Designing a minibinder against a thiamine-binding protein domain

The edge of a β-sheet poses two chemical problems at once: its backbone offers hydrogen bonds with strict geometry, and the side chains around it mix nonpolar surface with charge. Here that edge belongs to the thiamine-binding protein domain-containing protein of Schaalia cardiffensis, and the partner is a minibinder of 79 residues.

Target sequence, possibly one domain of the protein: MLLAFAVAPTTTSSAEGAVTSAVARAVKIVRESGLPYETTSMFTTIEGEWDEVMSVVKAATDAVAEVSPRVSLVMKADIRAGRSDEMHGKLERLESAIAELG

Starting binder: GDDDDDDLDEFKRKLRKKFEKMAKEYYDYFGKKGFILAYMYEKEDGIDLVFVPSDDKEDLKKKAKKARELFDESYRLRR

In silico complex, binder last:
């Protein structure tokens, strides 16, 4: 499944640096998960099984909650029967095949 | 065929159960208060799921707009 999410502090009293630090904590957890991921300016998308993906989102939410009394979470999942490896696998397989030719 | 339709229905049922469990967990996480904007959009071969927990109605309205932007962005990336 693909899950795109954004997690951040929701308090208006947060300093700009504190907001950036909280978001960076969440992104670090995603990177360390080992799941395929992609980060845009607004959202982070991860690919995996339900339990894997939701565990990462929960850990990211907890990490922001450590530095903020309120946490904003928005997520959208694209879940299809029998499909996986959508985000990076096609590109990585293509790049690997190209490298083997040359 | 009919077997493929039954398998898809079972897939959707299992997802609905997982979604309900997740919603309860986040409701508990926010201290058994607040609001959840959630919907399941059924597609030909799957489900789009949106989940936005909040403890404030005005915050929920802002997040609903962000959830729509997230949907549009992820849809473009799949093309």
């Amino acid at each position: 499944m693909l899950l795109a999410f954004a997690v951040a502090p929701t308090t208006t009293s947060s300093a700009e640096g504190a907001v950036t630090s909280a978001v960076a904590r969440a992104v670090k957890i995603v990177r360390e998960s080992g799941l395929p991921y992609e980060t845009t300016s607004m959202f982070t998308t991860i690919e995996g099984e339900w339990d894997e993906v939701m565990s990462v989102v929960k850990a990211a939410t907890d990490a922001v909650a450590e530095v903020s009394p309120r946490v904003s979470l928005v997520m959208k999942a694209d879940i299809r029967a029998g499909r996986s490896d959508e985000m990076h696998g096609k590109l990585e397989r293509l790049e690997s095949a190209i490298a083997e030719l040359g | 065929g009919d077997d493929d339709d039954d398998d898809l229905d079972e897939f959707k049922r299992k997802l609905r159960k997982k979604f309900e469990k997740m919603a309860k967990e986040y409701y508990d996480y926010f201290g058994k208060k607040g609001f959840i904007l959630a919907y399941m959009y059924e597609k030909e071969d799957g489900i789009d799921l949106v989940f936005v927990p909040s403890d404030d109605k005005e915050d929920l309205k802002k997040k609903a707009k962000k959830a729509r932007e997230l949907f549009d962005e992820s849809y473009r990336l799949r093309r």

The binder lays its second strand along the target's strand, flanked by its first and second helices. Every structure and binding effect described here is predicted by computation, not measured. Each variant is made from, and compared with, the template, meaning the best design so far. Residues belong to the binder unless identified as the target's.

1. What does F11M/D48A/K63R/L70M do to the starting design? Prediction: it binds more weakly. In the template, F11 touches target I79, R80 and A81, D48 forms a salt bridge with target K76, K63 lies against target S72 and V74, and L70 contacts target A4, F43, M75 and K76. The variant cannot be placed reliably, so the cause is unresolved and the starting design stays.

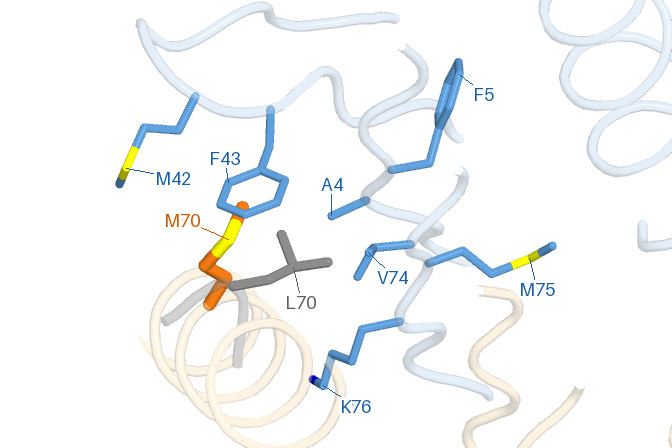
L70M is overlaid on the template's pose near target A4, F43, M75 and K76, with the old side chain gray, the new one orange and target residues blue. Each close-up shows one of several predicted models, with close polar atoms joined by dashes; the description keeps to bonds found in a majority of the models.

2. How does M22L/K66Q/L70E/F71T fare? Prediction: the set is neutral, and is not adopted. L22 keeps target W50 and M54 but loses target M75, while Q66 leaves target F43. E70 touches only target M42 and F43, and T71 still meets target K76. The salt bridges from K43 to target D78 and from D45 to target R83 also go, suggesting that this interface tolerates some rearrangement.

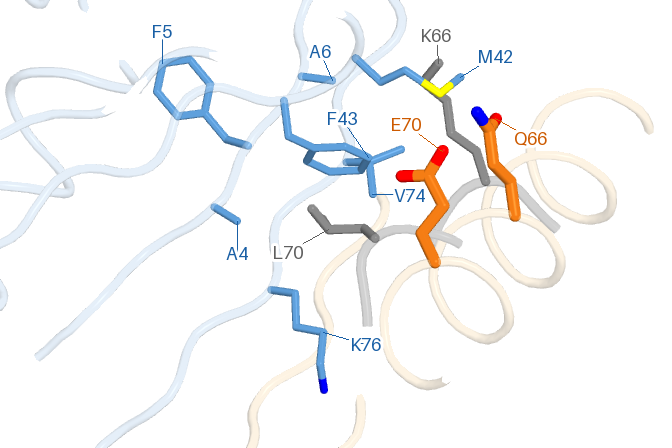
L70E and K66Q are shown with target A4, M42, F43 and K76.

3. What follows from F11L/K18E/D55S/R78Q? Prediction: binding is much weaker, and the template stands. D55 and R78 had formed salt bridges with target R70 and D78, respectively, while K18 lay against target W50 and F11 against target I79, R80 and A81. Losing complementary charges may contribute, but no dependable structure emerges to show this.

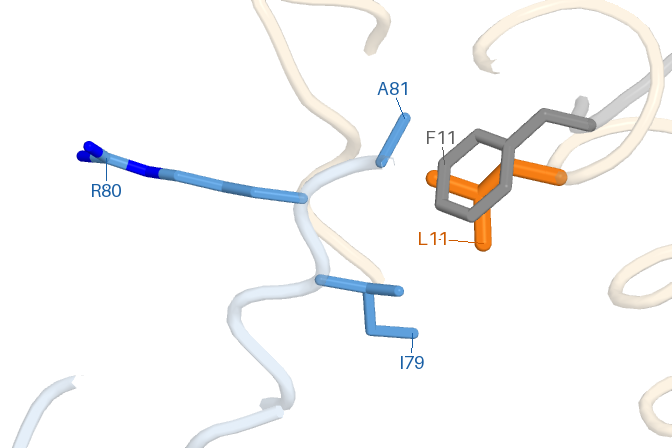
F11L is shown with target I79, R80 and A81.

4. What is the effect of D45R/R78W? Prediction: the pair is deleterious, and is dropped. Arginine replaces an aspartate that paired with target R80 and R83, and tryptophan cannot reproduce the salt bridge to target D78. Charge repulsion at position 45 is plausible, although the variant's placement is uncertain and neither mutation is isolated.

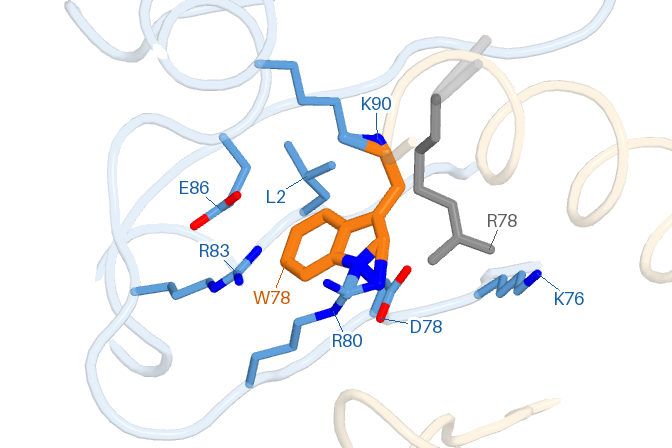
R78W is shown with target K76, D78 and R80.

5. How does the interface respond to L15V/V50P/F71M/L77Y? Prediction: it deteriorates, so the template is kept. L15 had touched target W50 and I79, V50 and F71 had met target K76, and L77 had no lasting contact. Proline lacks a backbone NH and may disturb the pairing strand, but the new contacts cannot be assigned.

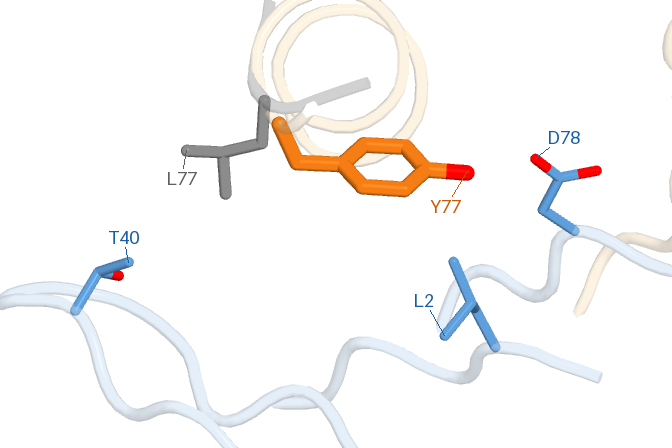
L77Y is overlaid on the template's pose near target L2, T40 and D78.

6. What happens with M22F/Y26H/F71W/L77R? Prediction: the combination is unfavorable, and is set aside. In the template, M22 and Y26 together cover target W50, M54, L73 and M75, while F71 meets target K76. Bulkier rings and a more polar histidine might fit these surfaces poorly, though the modelled complex is too uncertain to tell.

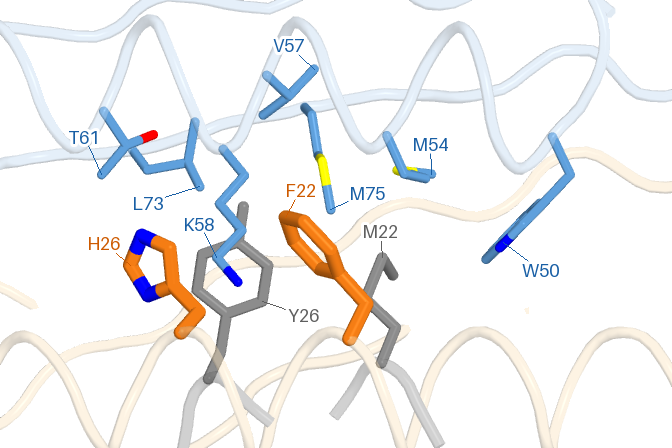
M22F and Y26H are shown with target W50, M54, L73 and M75.

7. Does K18I/F51I alter binding? Prediction: the variant binds much more weakly, and is discarded. K18 had rested on target W50, and F51 had both packed against target M75 and paired with its backbone. Isoleucine branches close to the backbone and may fill these spaces differently. Without a reliable pose, the size of the loss is unexplained.

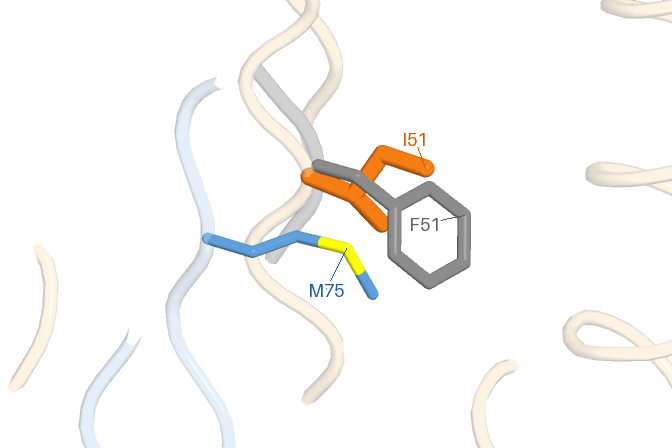
F51I is overlaid on the template's pose beside target M75.

8. What comes of I47V/P53I? Prediction: the variant binds much more tightly, and becomes the template. V47 preserves backbone pairing with target I79. I53 still packs against target L73 and adds a backbone hydrogen bond to it, plausibly because it supplies the NH that proline lacks. The binder also shifts, bringing F30, F51 and D55 against target V71, L73 and T10, respectively, while salt bridges from K43, D45 and D48 to target D78, R83 and K76 disappear. Longer strand pairing is a likely explanation, but the two mutations are not separated.

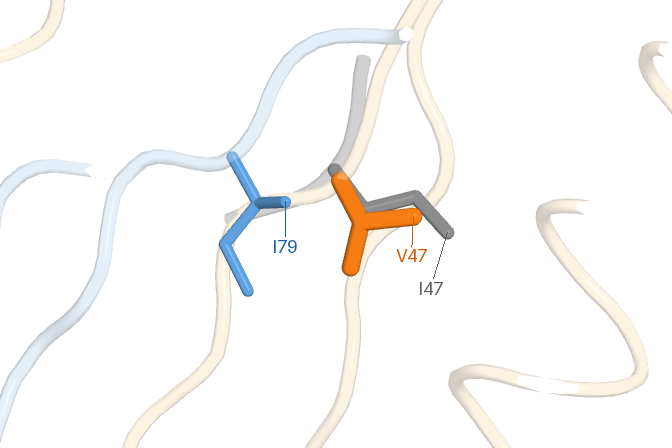
I47V is shown with target I79.

9. How does K14E/F51L compare with this template? Prediction: the pair is neutral, and is not carried forward. Position 14 makes no stable target contact with either charge. L51 gives up target L73 but retains packing and backbone pairing with target M75, which may be enough here. R68 gains a hydrogen bond involving backbone with target K76.

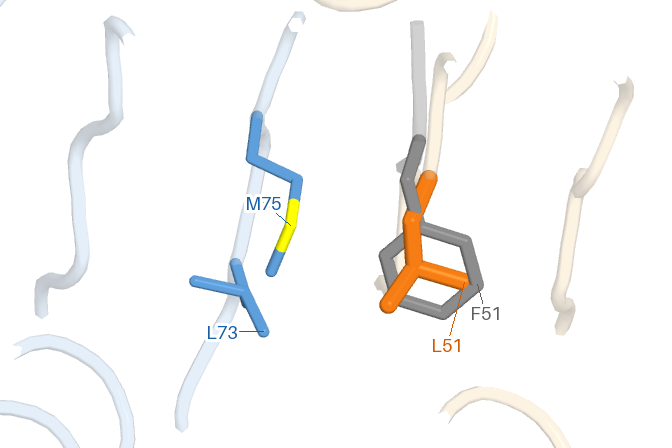
F51L is shown with target L73 and M75.

10. What does D48H/S54V/A67D/L70W do? Prediction: the modelled interface deteriorates sharply, and the template stays. H48 removes a negative charge near target D78 but hardly touches it. W70 loses target F43, and positions 54 and 67 lose their faint contacts. Despite gains by Y26 and V47, K63 also leaves target S72 and D59 leaves target T10, suggesting that the second helix is less well seated.

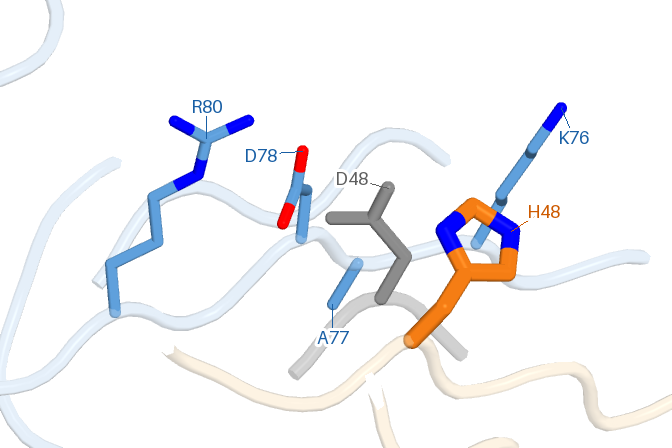
D48H is shown with target K76, A77, D78 and R80.

11. Where does F51L/S54D/F71T/S74D lead? Prediction: binding is essentially unchanged, and so is the template. L51 keeps target L73 and M75, and D54 forms a hydrogen bond with target S72, while T71 and D74 both release target K76. Elsewhere, F30 gains target T61 and D62, but I53 loses its packing against target L73. Gains and losses may roughly cancel.

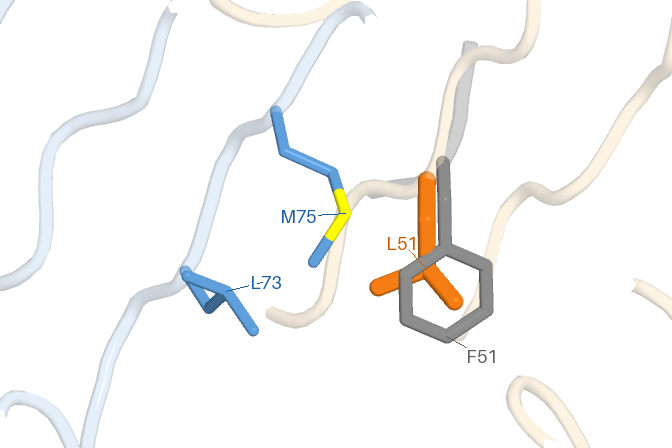
F51L is shown beside target L73 and M75.

12. What is the result of L8M/L15F/D48N/K63M? Prediction: the modelled interface improves, and all four mutations enter the template. M8 has no lasting contact, and F15 keeps target W50 and I79. N48 packs against target D78, where aspartate had placed like charges together. M63 loses a hydrogen bond to target S72 but still lies against target S72 and V74. S54 now hydrogen-bonds to that serine, and V47 packs against target I79. Reduced repulsion and better packing could both contribute.

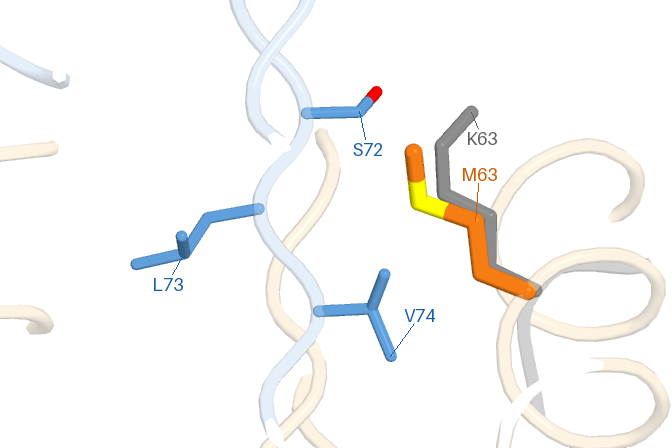
K63M is shown with target S72, L73 and V74.

13. How does K33D/S54D fare? Prediction: the pair is strongly deleterious, and is rejected. Position 33 has no stable contact before or after. D54 only grazes target S72, losing the serine's hydrogen bond and packing. Although some contacts form elsewhere, Y26 loses target M75 and Y29 loses target K58 and T61, so the disturbance appears to reach the first helix.

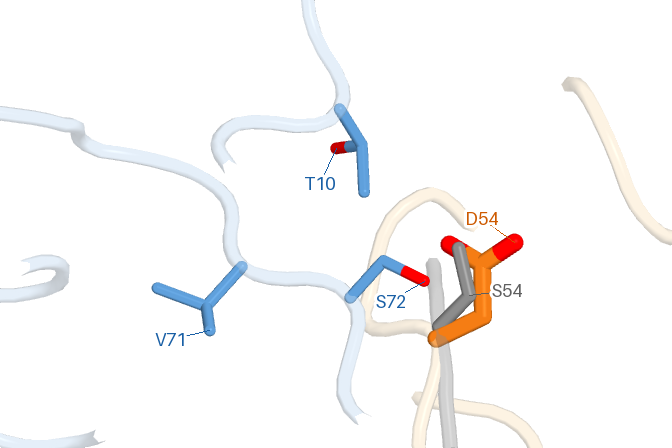
S54D is shown with target T10, V71 and S72.

14. What about K33D/R78N? Prediction: the variant binds more weakly, and the template holds. Neither original residue has a steady target contact in this template, and N78 merely brushes target D78 and R80. D45 regains its salt bridge to target R83, while A67 loses a hydrogen bond with target K76 and L70 leaves target A4. Contacts at the mutated positions do not explain the result.

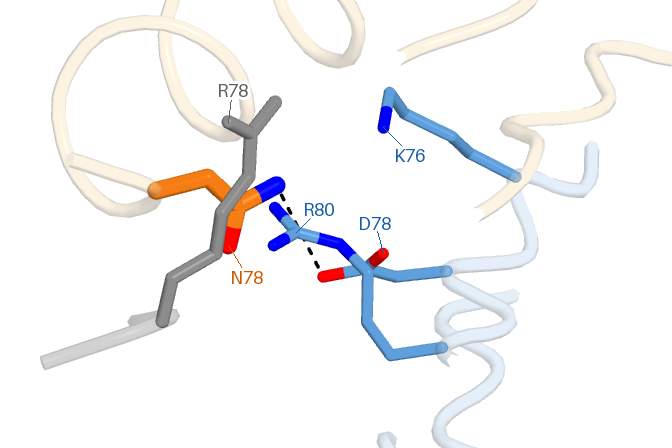
R78N is shown near target K76, D78 and R80, with the old binder overlaid on the new pose.

15. And how does S54D/R78N compare? Prediction: it is strongly unfavorable, and is not kept. N78 has no lasting contact, D54 again loses the hydrogen bond to target S72, and Y26 and Y29 lose the same packing as in variant 13. Both pairs containing S54D fare worse than K33D/R78N, implicating it as the larger liability. That cost seems to depend on context, since D54 bonds to target S72 in the neutral variant 11.

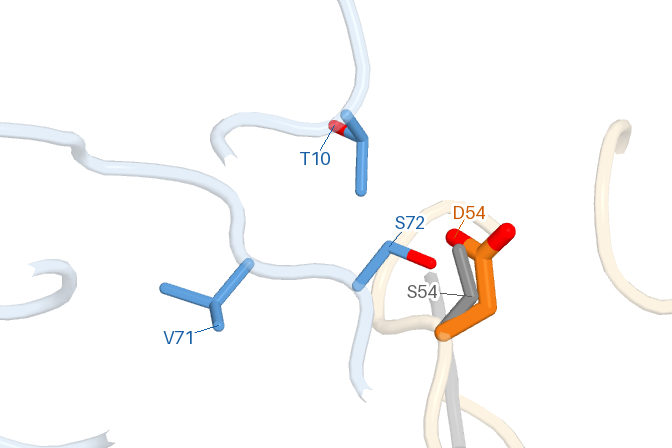
S54D is shown beside target T10, V71 and S72.

16. What does F51L/F71T do? Prediction: the modelled interface deteriorates, and the template is retained. L51 preserves its contacts with target M75, but T71 scarcely reaches target K76. I53 and S54 lose packing against target L73 and S72, respectively, and A67 loses its hydrogen bond with target K76. Both mutations appeared in neutral variants, so their effect probably depends on the template and accompanying mutations.

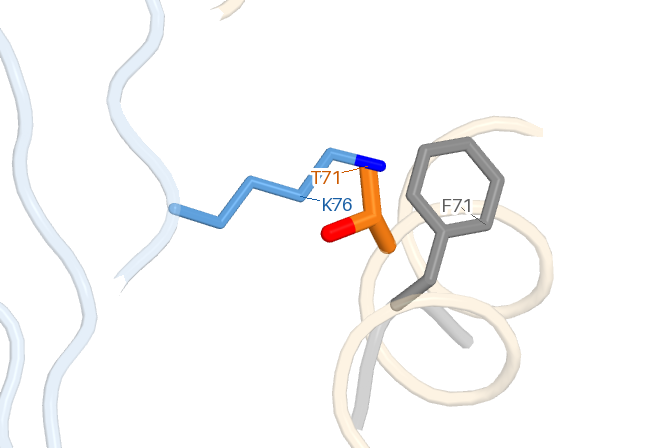
F71T is shown with target K76.

The best design is variant 12, which carries L8M/L15F/I47V/D48N/P53I/K63M and is predicted to bind much more tightly than the start, with a confidently modelled interface.

Final binder: GDDDDDDMDEFKRKFRKKFEKMAKEYYDYFGKKGFILAYMYEKEDGVNLVFVISDDKEDLKKMAKKARELFDESYRLRR

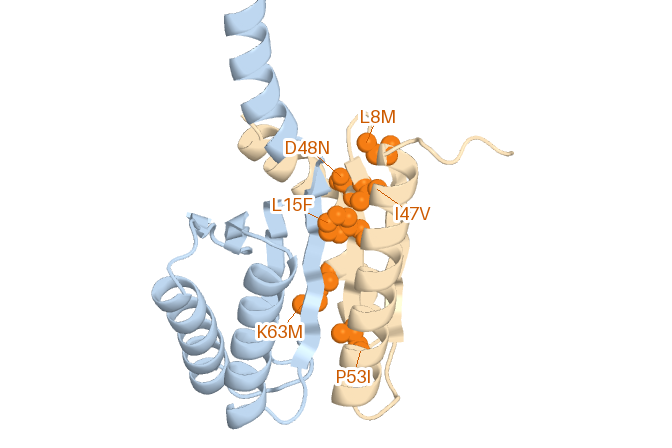
The final complex is shown with the target pale blue, the binder pale orange and side chains that differ from the start as orange spheres.

For this target, the predictions favor an extended paired strand, with V47, L49, F51 and I53 bonding to the backbone of target I79, A77, M75 and L73, respectively. These positions suit nonpolar residues with an available backbone NH. Alongside them, the favored design has an uncharged N48 next to target D78 and a small hydroxyl side chain, S54, at target S72.

In the first helix, the predictions favor aromatic or nonpolar side chains at 11, 15, 22 and 26 over target I79, W50, M54 and M75, with Y29 hydrogen-bonding to target D62. In the second, nonpolar M63, L70 and F71 cover target V74, F43 and K76, although polar residues at 70 and 71 are sometimes tolerated. Acidic D45 and D55 complement target R80 and R70.

The predictions argue against proline within the pairing strand, removal of those loop charges, and aspartate at 54 once serine engages target S72. Because every variant combines mutations, these preferences for individual positions remain inferences.